# A nanobody against cytochrome c from Pelagicoccus

Our starting design is a 112-residue nanobody that sits against a largely helical face of cytochrome c from Pelagicoccus.

The target: MNTIKLTTIAIGLCTSSSLVASDFDIAAAWEKDCRKCHAEDGSGLTKKGRKLRLKDYRKAEVQAKMSDEEIVKAIKDGVEKDGEFTMNPYAEDYTVEEIHAFIAYIRAMKKE

The starting nanobody: EVQLVESGGGLVQAGGSLRLSCVASGIITDKNYMAWYRQPPGNERDWVATIYGDSIDYADSVKGRFTVSRDNAKNTLYLQMNSLEPEDTATYYCWDANRLIWGQGTLVTVSS

All the structures and binding effects you will meet are computed, and none has been measured. We number residues sequentially along each chain, without an antibody numbering scheme.

The binder's three recognition loops all take part. Tyr33 in CDR1 lies against the target's Ile26, Ala104, Tyr105 and Ala108. CDR2 covers the target's stretch from Ala104 to Lys110, while CDR3 reaches its Phe24 and the helical turn from Glu97 to Ala101. From the framework, Tyr37 hydrogen-bonds to the target's Asp68.

At each step, we make a mutation in the template, our best design so far, and compare the two.

## Tyr33 to Leu

Changing Tyr33 to Leu in CDR1 is predicted to be very harmful. Tyrosine spreads its ring over the target's Ile26, Ala104, Tyr105 and Ala108, whereas leucine yields no reliable binding arrangement. Being hydrophobic is apparently not enough for this patch.

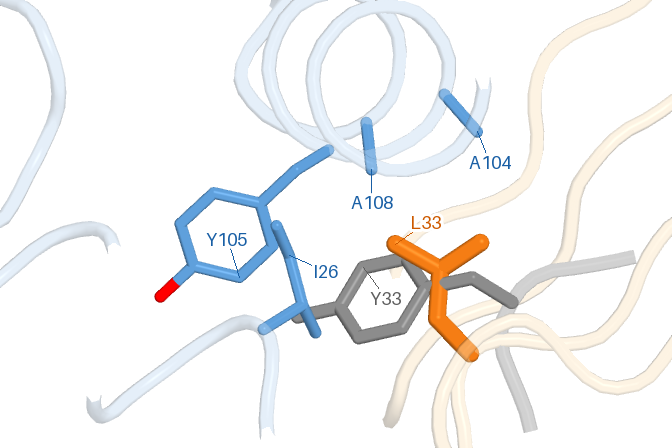
Tyr33 to Leu, with the old side chain gray, the new one orange, and the target's Ile26, Ala104, Tyr105 and Ala108 blue. Dashes in these pictures mark polar contacts in a single prediction; the description keeps to bonds found in a majority of the models.

## Tyr33 to His

Tyr33 to His comes out far behind in the prediction. Histidine keeps a flat ring, but a smaller, more polar one, which may cover the target's nonpolar patch poorly. The complex is too uncertain for us to read new contacts.

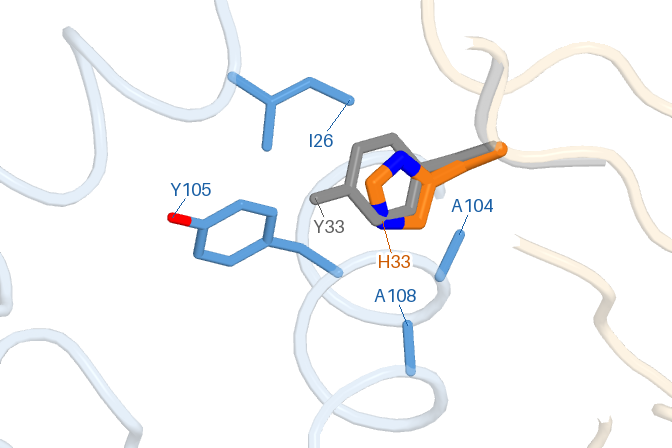
Tyr33 to His, laid onto the template's pose, with the target's Ile26, Ala104, Tyr105 and Ala108.

## Thr50 to Tyr

In CDR2, Thr50 to Tyr is predicted to bind much worse. The compact threonine rests against the target's Ala104 and Arg107, and with tyrosine the binder finds no convincing placement. Perhaps a ring cannot fit so close to the helix.

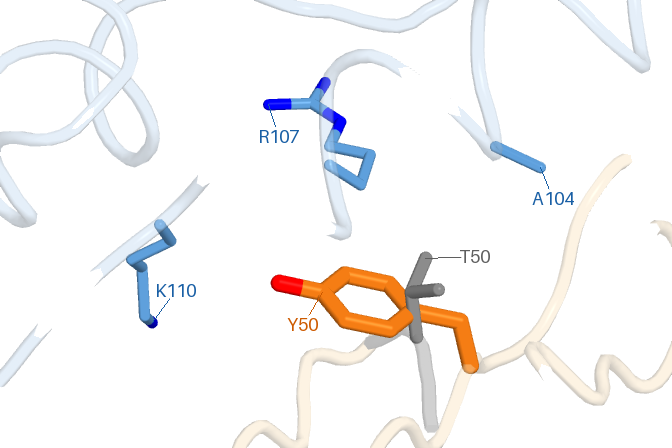
Thr50 to Tyr, beside the target's Ala104, Arg107 and Lys110.

## Tyr33 to Val

For Tyr33 to Val, the predicted effect is strongly negative, and no dependable complex emerges. Valine is short and branched, so it probably cannot span the distance from the target's Ile26 to Ala108 as tyrosine does.

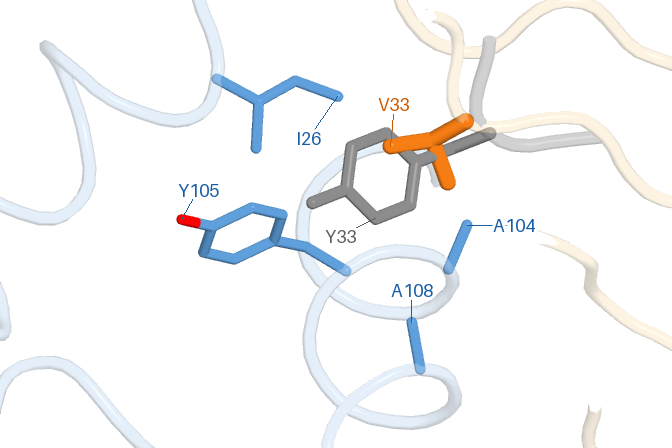
Tyr33 to Val, with the target's Ile26, Ala104, Tyr105 and Ala108.

## Asp57 to Gln

Asp57 to Gln, in CDR2, is predicted to be harmless, with essentially no change. Aspartate lies against the target's Lys110 and forms a salt bridge with it. Neutral glutamine stays against that lysine and hydrogen-bonds to both its side chain and its backbone, which seems an even trade. We keep the starting design as the template.

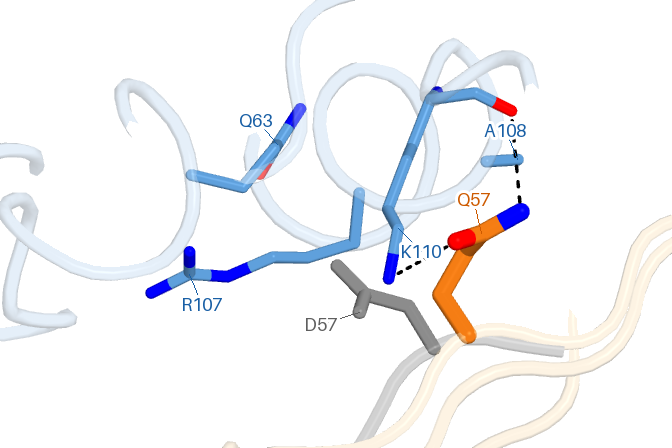
Asp57 to Gln, near the target's Gln63, Arg107, Ala108 and Lys110.

## Ala97 to Phe

Over in CDR3, Ala97 to Phe is predicted to be very harmful. The binder's alanine touches the target's Ala101, and two such small residues allow a close approach. Phenylalanine gives no trustworthy pose, plausibly because its ring forces the surfaces apart.

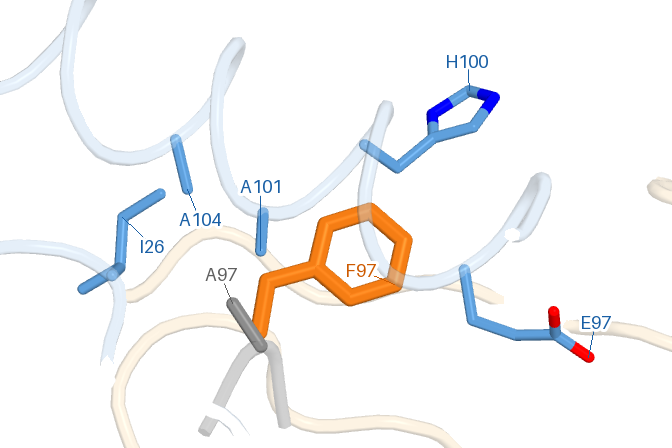
Ala97 to Phe, facing the target's Ile26, Glu97, His100, Ala101 and Ala104.

## Asp57 to Thr

Asp57 to Thr comes out ahead in the prediction. Threonine gives up the salt bridge to the target's Lys110 but still rests against that residue, and it adds a hydrogen bond to the backbone of the target's Arg107. A short side chain anchored to the backbone may be worth more than a charge pair that competes with water. The Thr57 design becomes our template.

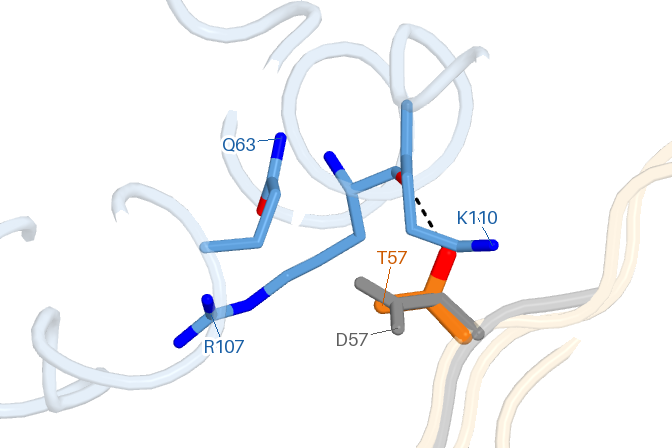
Asp57 to Thr, with the target's Gln63, Arg107 and Lys110.

## Tyr33 to Asn

On the new template, Tyr33 to Asn is predicted to bind much worse. Asparagine touches the target's Ala104 and hydrogen-bonds to its backbone, but no longer reaches Ile26, Tyr105 or Ala108. The binder's Thr50 also loses its contact with Ala104. The hydrogen bond seems a poor return for so much packing.

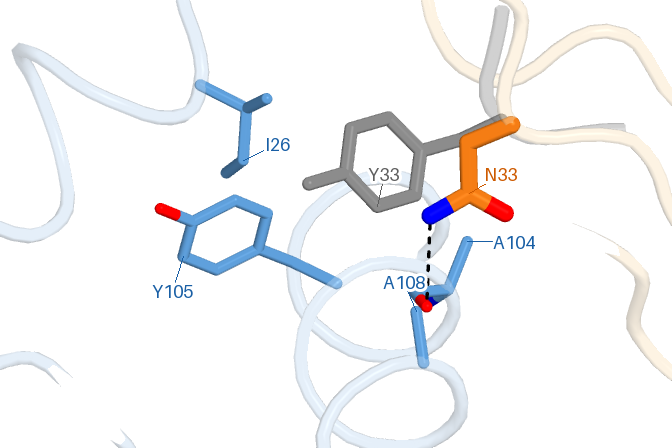
Tyr33 to Asn, beside the target's Ile26, Ala104, Tyr105 and Ala108.

## Ala97 to Ser

The predicted effect of Ala97 to Ser is negative. Serine touches the target's Ala101 just as alanine does, so the contacts alone don't explain it. One possibility is the cost of burying a hydroxyl that has no partner.

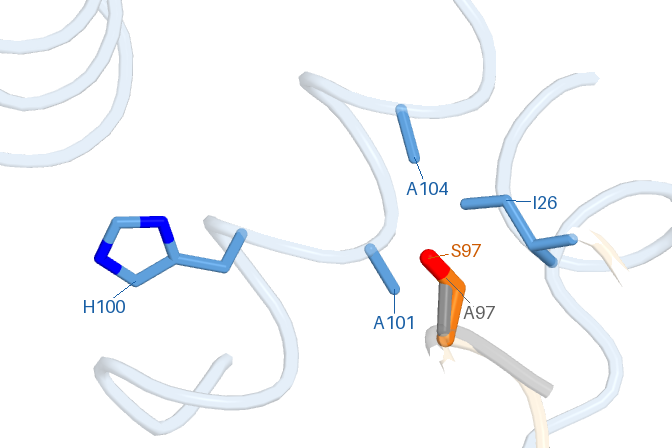
Ala97 to Ser, near the target's Ile26, His100, Ala101 and Ala104.

## Tyr33 to Gln

Tyr33 to Gln falls far behind in the prediction. Glutamine lies against the target's Tyr105 and hydrogen-bonds to its backbone, leaving Ile26, Ala104 and Ala108 behind. The binder's Thr50 again loses the target's Ala104. As with asparagine, an amide appears unable to stand in for a broad ring.

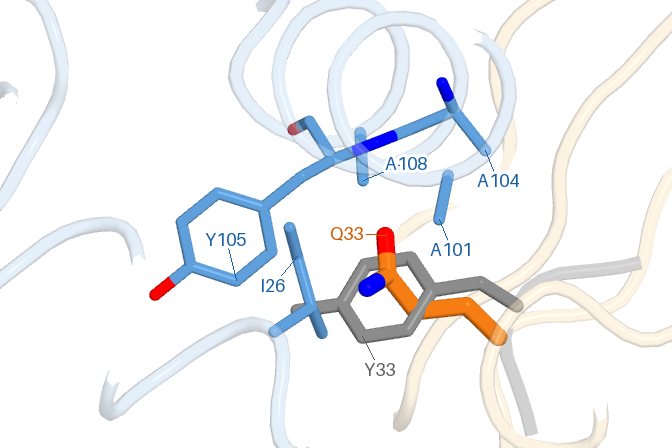
Tyr33 to Gln, with the target's Ile26, Ala101, Ala104, Tyr105 and Ala108.

## Thr50 to Gln

Thr50 to Gln is predicted to be harmful. Glutamine keeps the contact with the target's Ala104 and gains a hydrogen bond to its backbone, but loses threonine's packing against Arg107. The longer, flexible side chain probably fits this space less snugly.

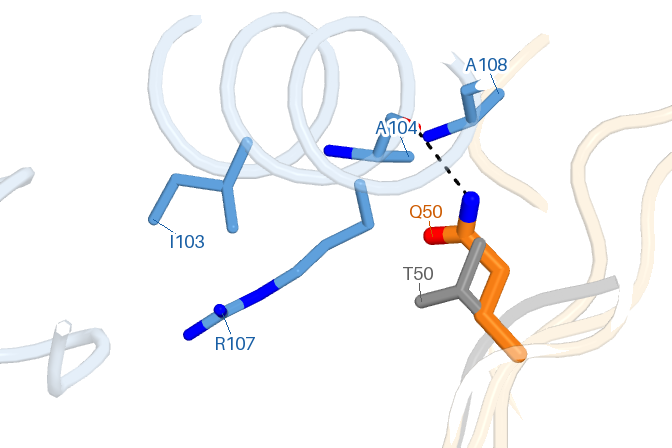
Thr50 to Gln, against the target's Ile103, Ala104, Arg107 and Ala108.

## Tyr33 to His, with Thr57 in place

We return to Tyr33 to His, now on the Thr57 template, and it is predicted to bind worse, though by less than before. This time we can read the contacts. Histidine holds on to the target's Ala104 and Tyr105 but misses Ile26 and Ala108, consistent with a ring too small for the patch. Elsewhere, the binder's Trp102 gains a hydrogen bond to the target's Glu97, which does not make up the difference.

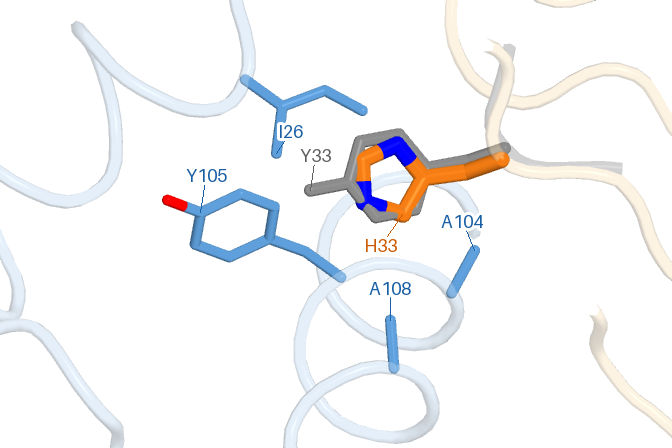
Tyr33 to His, among the target's Ile26, Ala104, Tyr105 and Ala108.

## Leu100 to Trp

Leu100 to Trp, in CDR3, comes out behind in the prediction. Leucine sits against the target's Phe24, Glu97 and Glu98. Tryptophan touches these and Ala101 as well, but the binder adopts a different pose. Making room for the large ring may disturb the fit elsewhere, so an added contact need not be a gain.

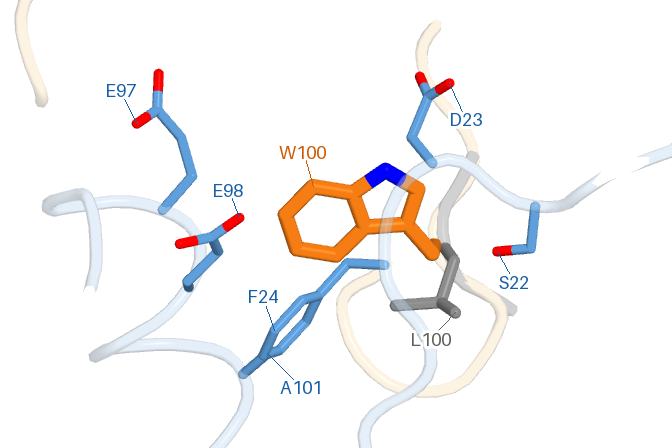
Leu100 to Trp, with the old binder laid onto the new pose, near the target's Ser22, Asp23, Phe24, Glu97, Glu98 and Ala101.

## Thr50 to Trp

With Thr50 to Trp, the predicted effect is strongly negative. Where threonine tucks against the target's Ala104 and Arg107, tryptophan leaves us without a credible complex. Together with tyrosine and glutamine, it suggests that this position has little spare room.

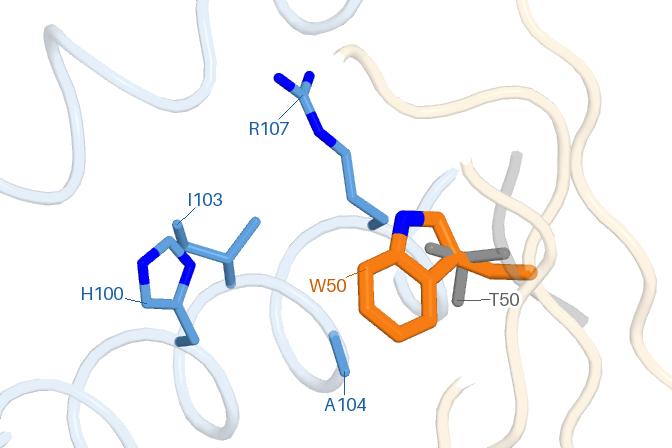
Thr50 to Trp, beside the target's His100, Ile103, Ala104 and Arg107.

## Ala97 to Arg

Ala97 to Arg is predicted to bind much worse, and the binder's placement becomes uncertain. Arginine brings both length and charge to the spot where a methyl group meets the target's Ala101. Either could be the trouble.

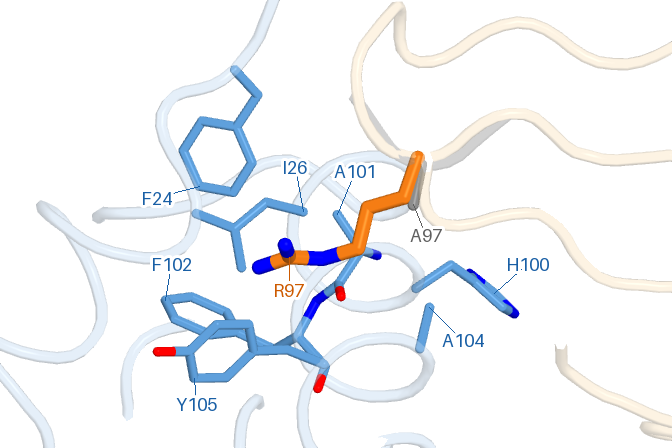
Ala97 to Arg, laid onto the template's pose, with the target's Phe24, Ile26, His100, Ala101, Phe102, Ala104 and Tyr105.

## Tyr33 to Phe

Tyr33 to Phe is predicted to be harmful, though less so than most mutations here. Phenylalanine preserves the packing on the target's Ile26, Ala104, Tyr105 and Ala108, which supports the value of a full-sized ring. Tyrosine's hydroxyl seems to matter too, but the contacts don't tell us why.

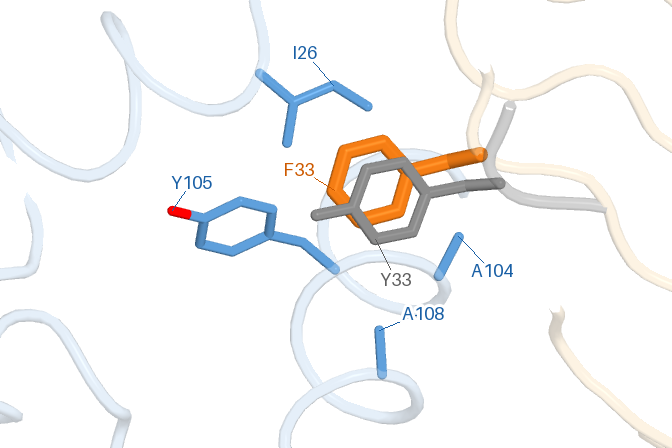
Tyr33 to Phe, against the target's Ile26, Ala104, Tyr105 and Ala108.

## Tyr33 to Ser

Tyr33 to Ser ends up far behind in the prediction, with no well-defined binding arrangement. Serine offers a hydroxyl without the ring, and presumably leaves bare the target's patch around Ala104 and Tyr105.

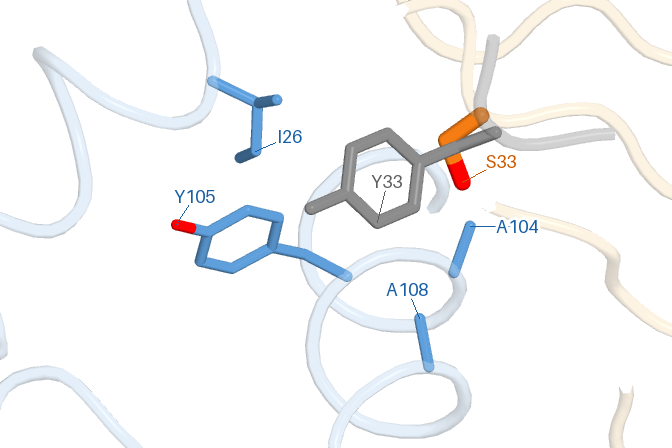
Tyr33 to Ser, with the target's Ile26, Ala104, Tyr105 and Ala108.

## Thr57 to Glu

The predicted effect of Thr57 to Glu is negative. Glutamate stays against the target's Lys110 and restores the salt bridge, but loses the hydrogen bond to the backbone of Arg107. The result holds even though the binder's Glu44 is no longer close to the like charge of the target's Glu69. Again, the backbone bond from a short side chain looks more valuable than the charge pair.

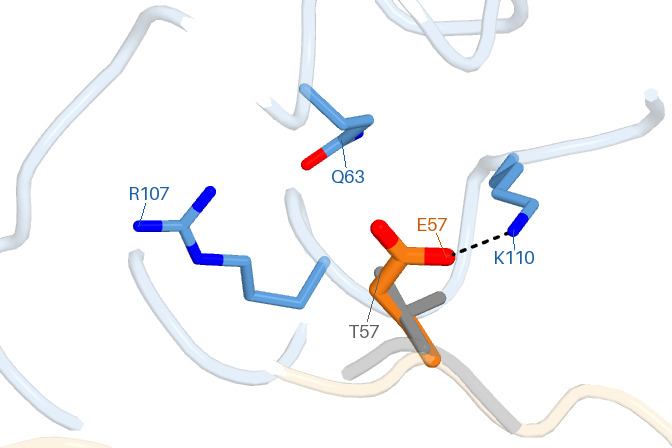
Thr57 to Glu, near the target's Gln63, Arg107 and Lys110.

## Tyr52 to Gly

Tyr52 to Gly, in CDR2, is predicted to be helpful. Tyrosine leans on the target's Ala108, while glycine hardly makes contact, so look at what happens elsewhere. The binder's Thr57 now reaches Ala108, the backbone of its Tyr58 hydrogen-bonds to the target's Glu112, and its Asn98 meets the target's Asp23. Removing the ring, or adding glycine's flexibility, may let the binder settle more closely. We carry this mutation forward.

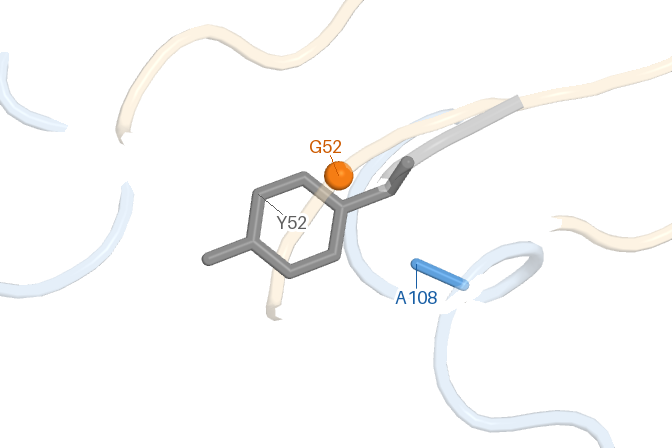
Tyr52 to Gly, beside the target's Ala108.

## What this target wants

The best design combines Asp57 to Thr with Tyr52 to Gly. It is predicted to bind far better than the starting design, and its modelled interface is confident.

The final nanobody: EVQLVESGGGLVQAGGSLRLSCVASGIITDKNYMAWYRQPPGNERDWVATIGGDSITYADSVKGRFTVSRDNAKNTLYLQMNSLEPEDTATYYCWDANRLIWGQGTLVTVSS

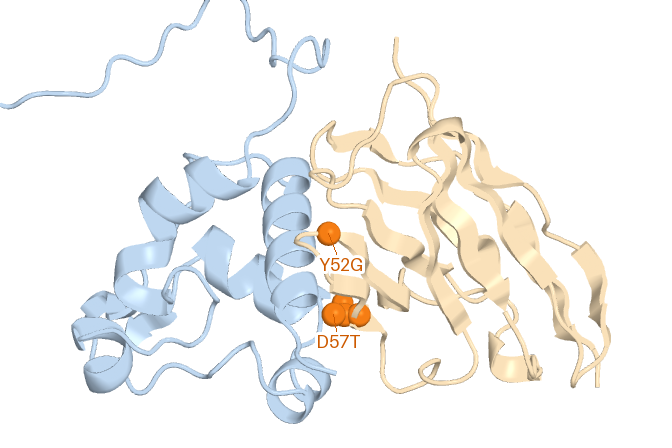
The final complex, with the target pale blue, the binder pale orange, and the mutated positions 52 and 57 as orange spheres.

The predictions favor a binder that fits closely along the target's helix from Glu97 to Ala108. At binder position 33, they favor tyrosine, covering the target's Ile26, Ala104, Tyr105 and Ala108. Even phenylalanine falls short, and smaller aliphatic or polar residues generally cost much more.

Where the binder faces the helix's alanines, the predictions favor small side chains: Thr50 against the target's Ala104 and Ala108, Ala97 against its Ala101, and Gly52 near its Ala108. Avoid bulk at positions 50 and 97, and even a small hydroxyl at 97. At binder position 100, leucine is preferred to tryptophan against the target's Phe24.

At binder position 57, threonine bonded to the backbone of the target's Arg107 is favored over an acid paired with its Lys110. In the final model, the binder's Asp60 pairs with that lysine instead, and its Lys63 with the target's Glu112. The binder's Tyr37, Ser55, Trp95 and Asn98 also contribute contacts, but none of these supporting positions is tested by mutation.

Above all, the predictions favor keeping the broad ring on the nonpolar patch, keeping its neighbors at the interface compact, and not trading good packing for a new hydrogen bond.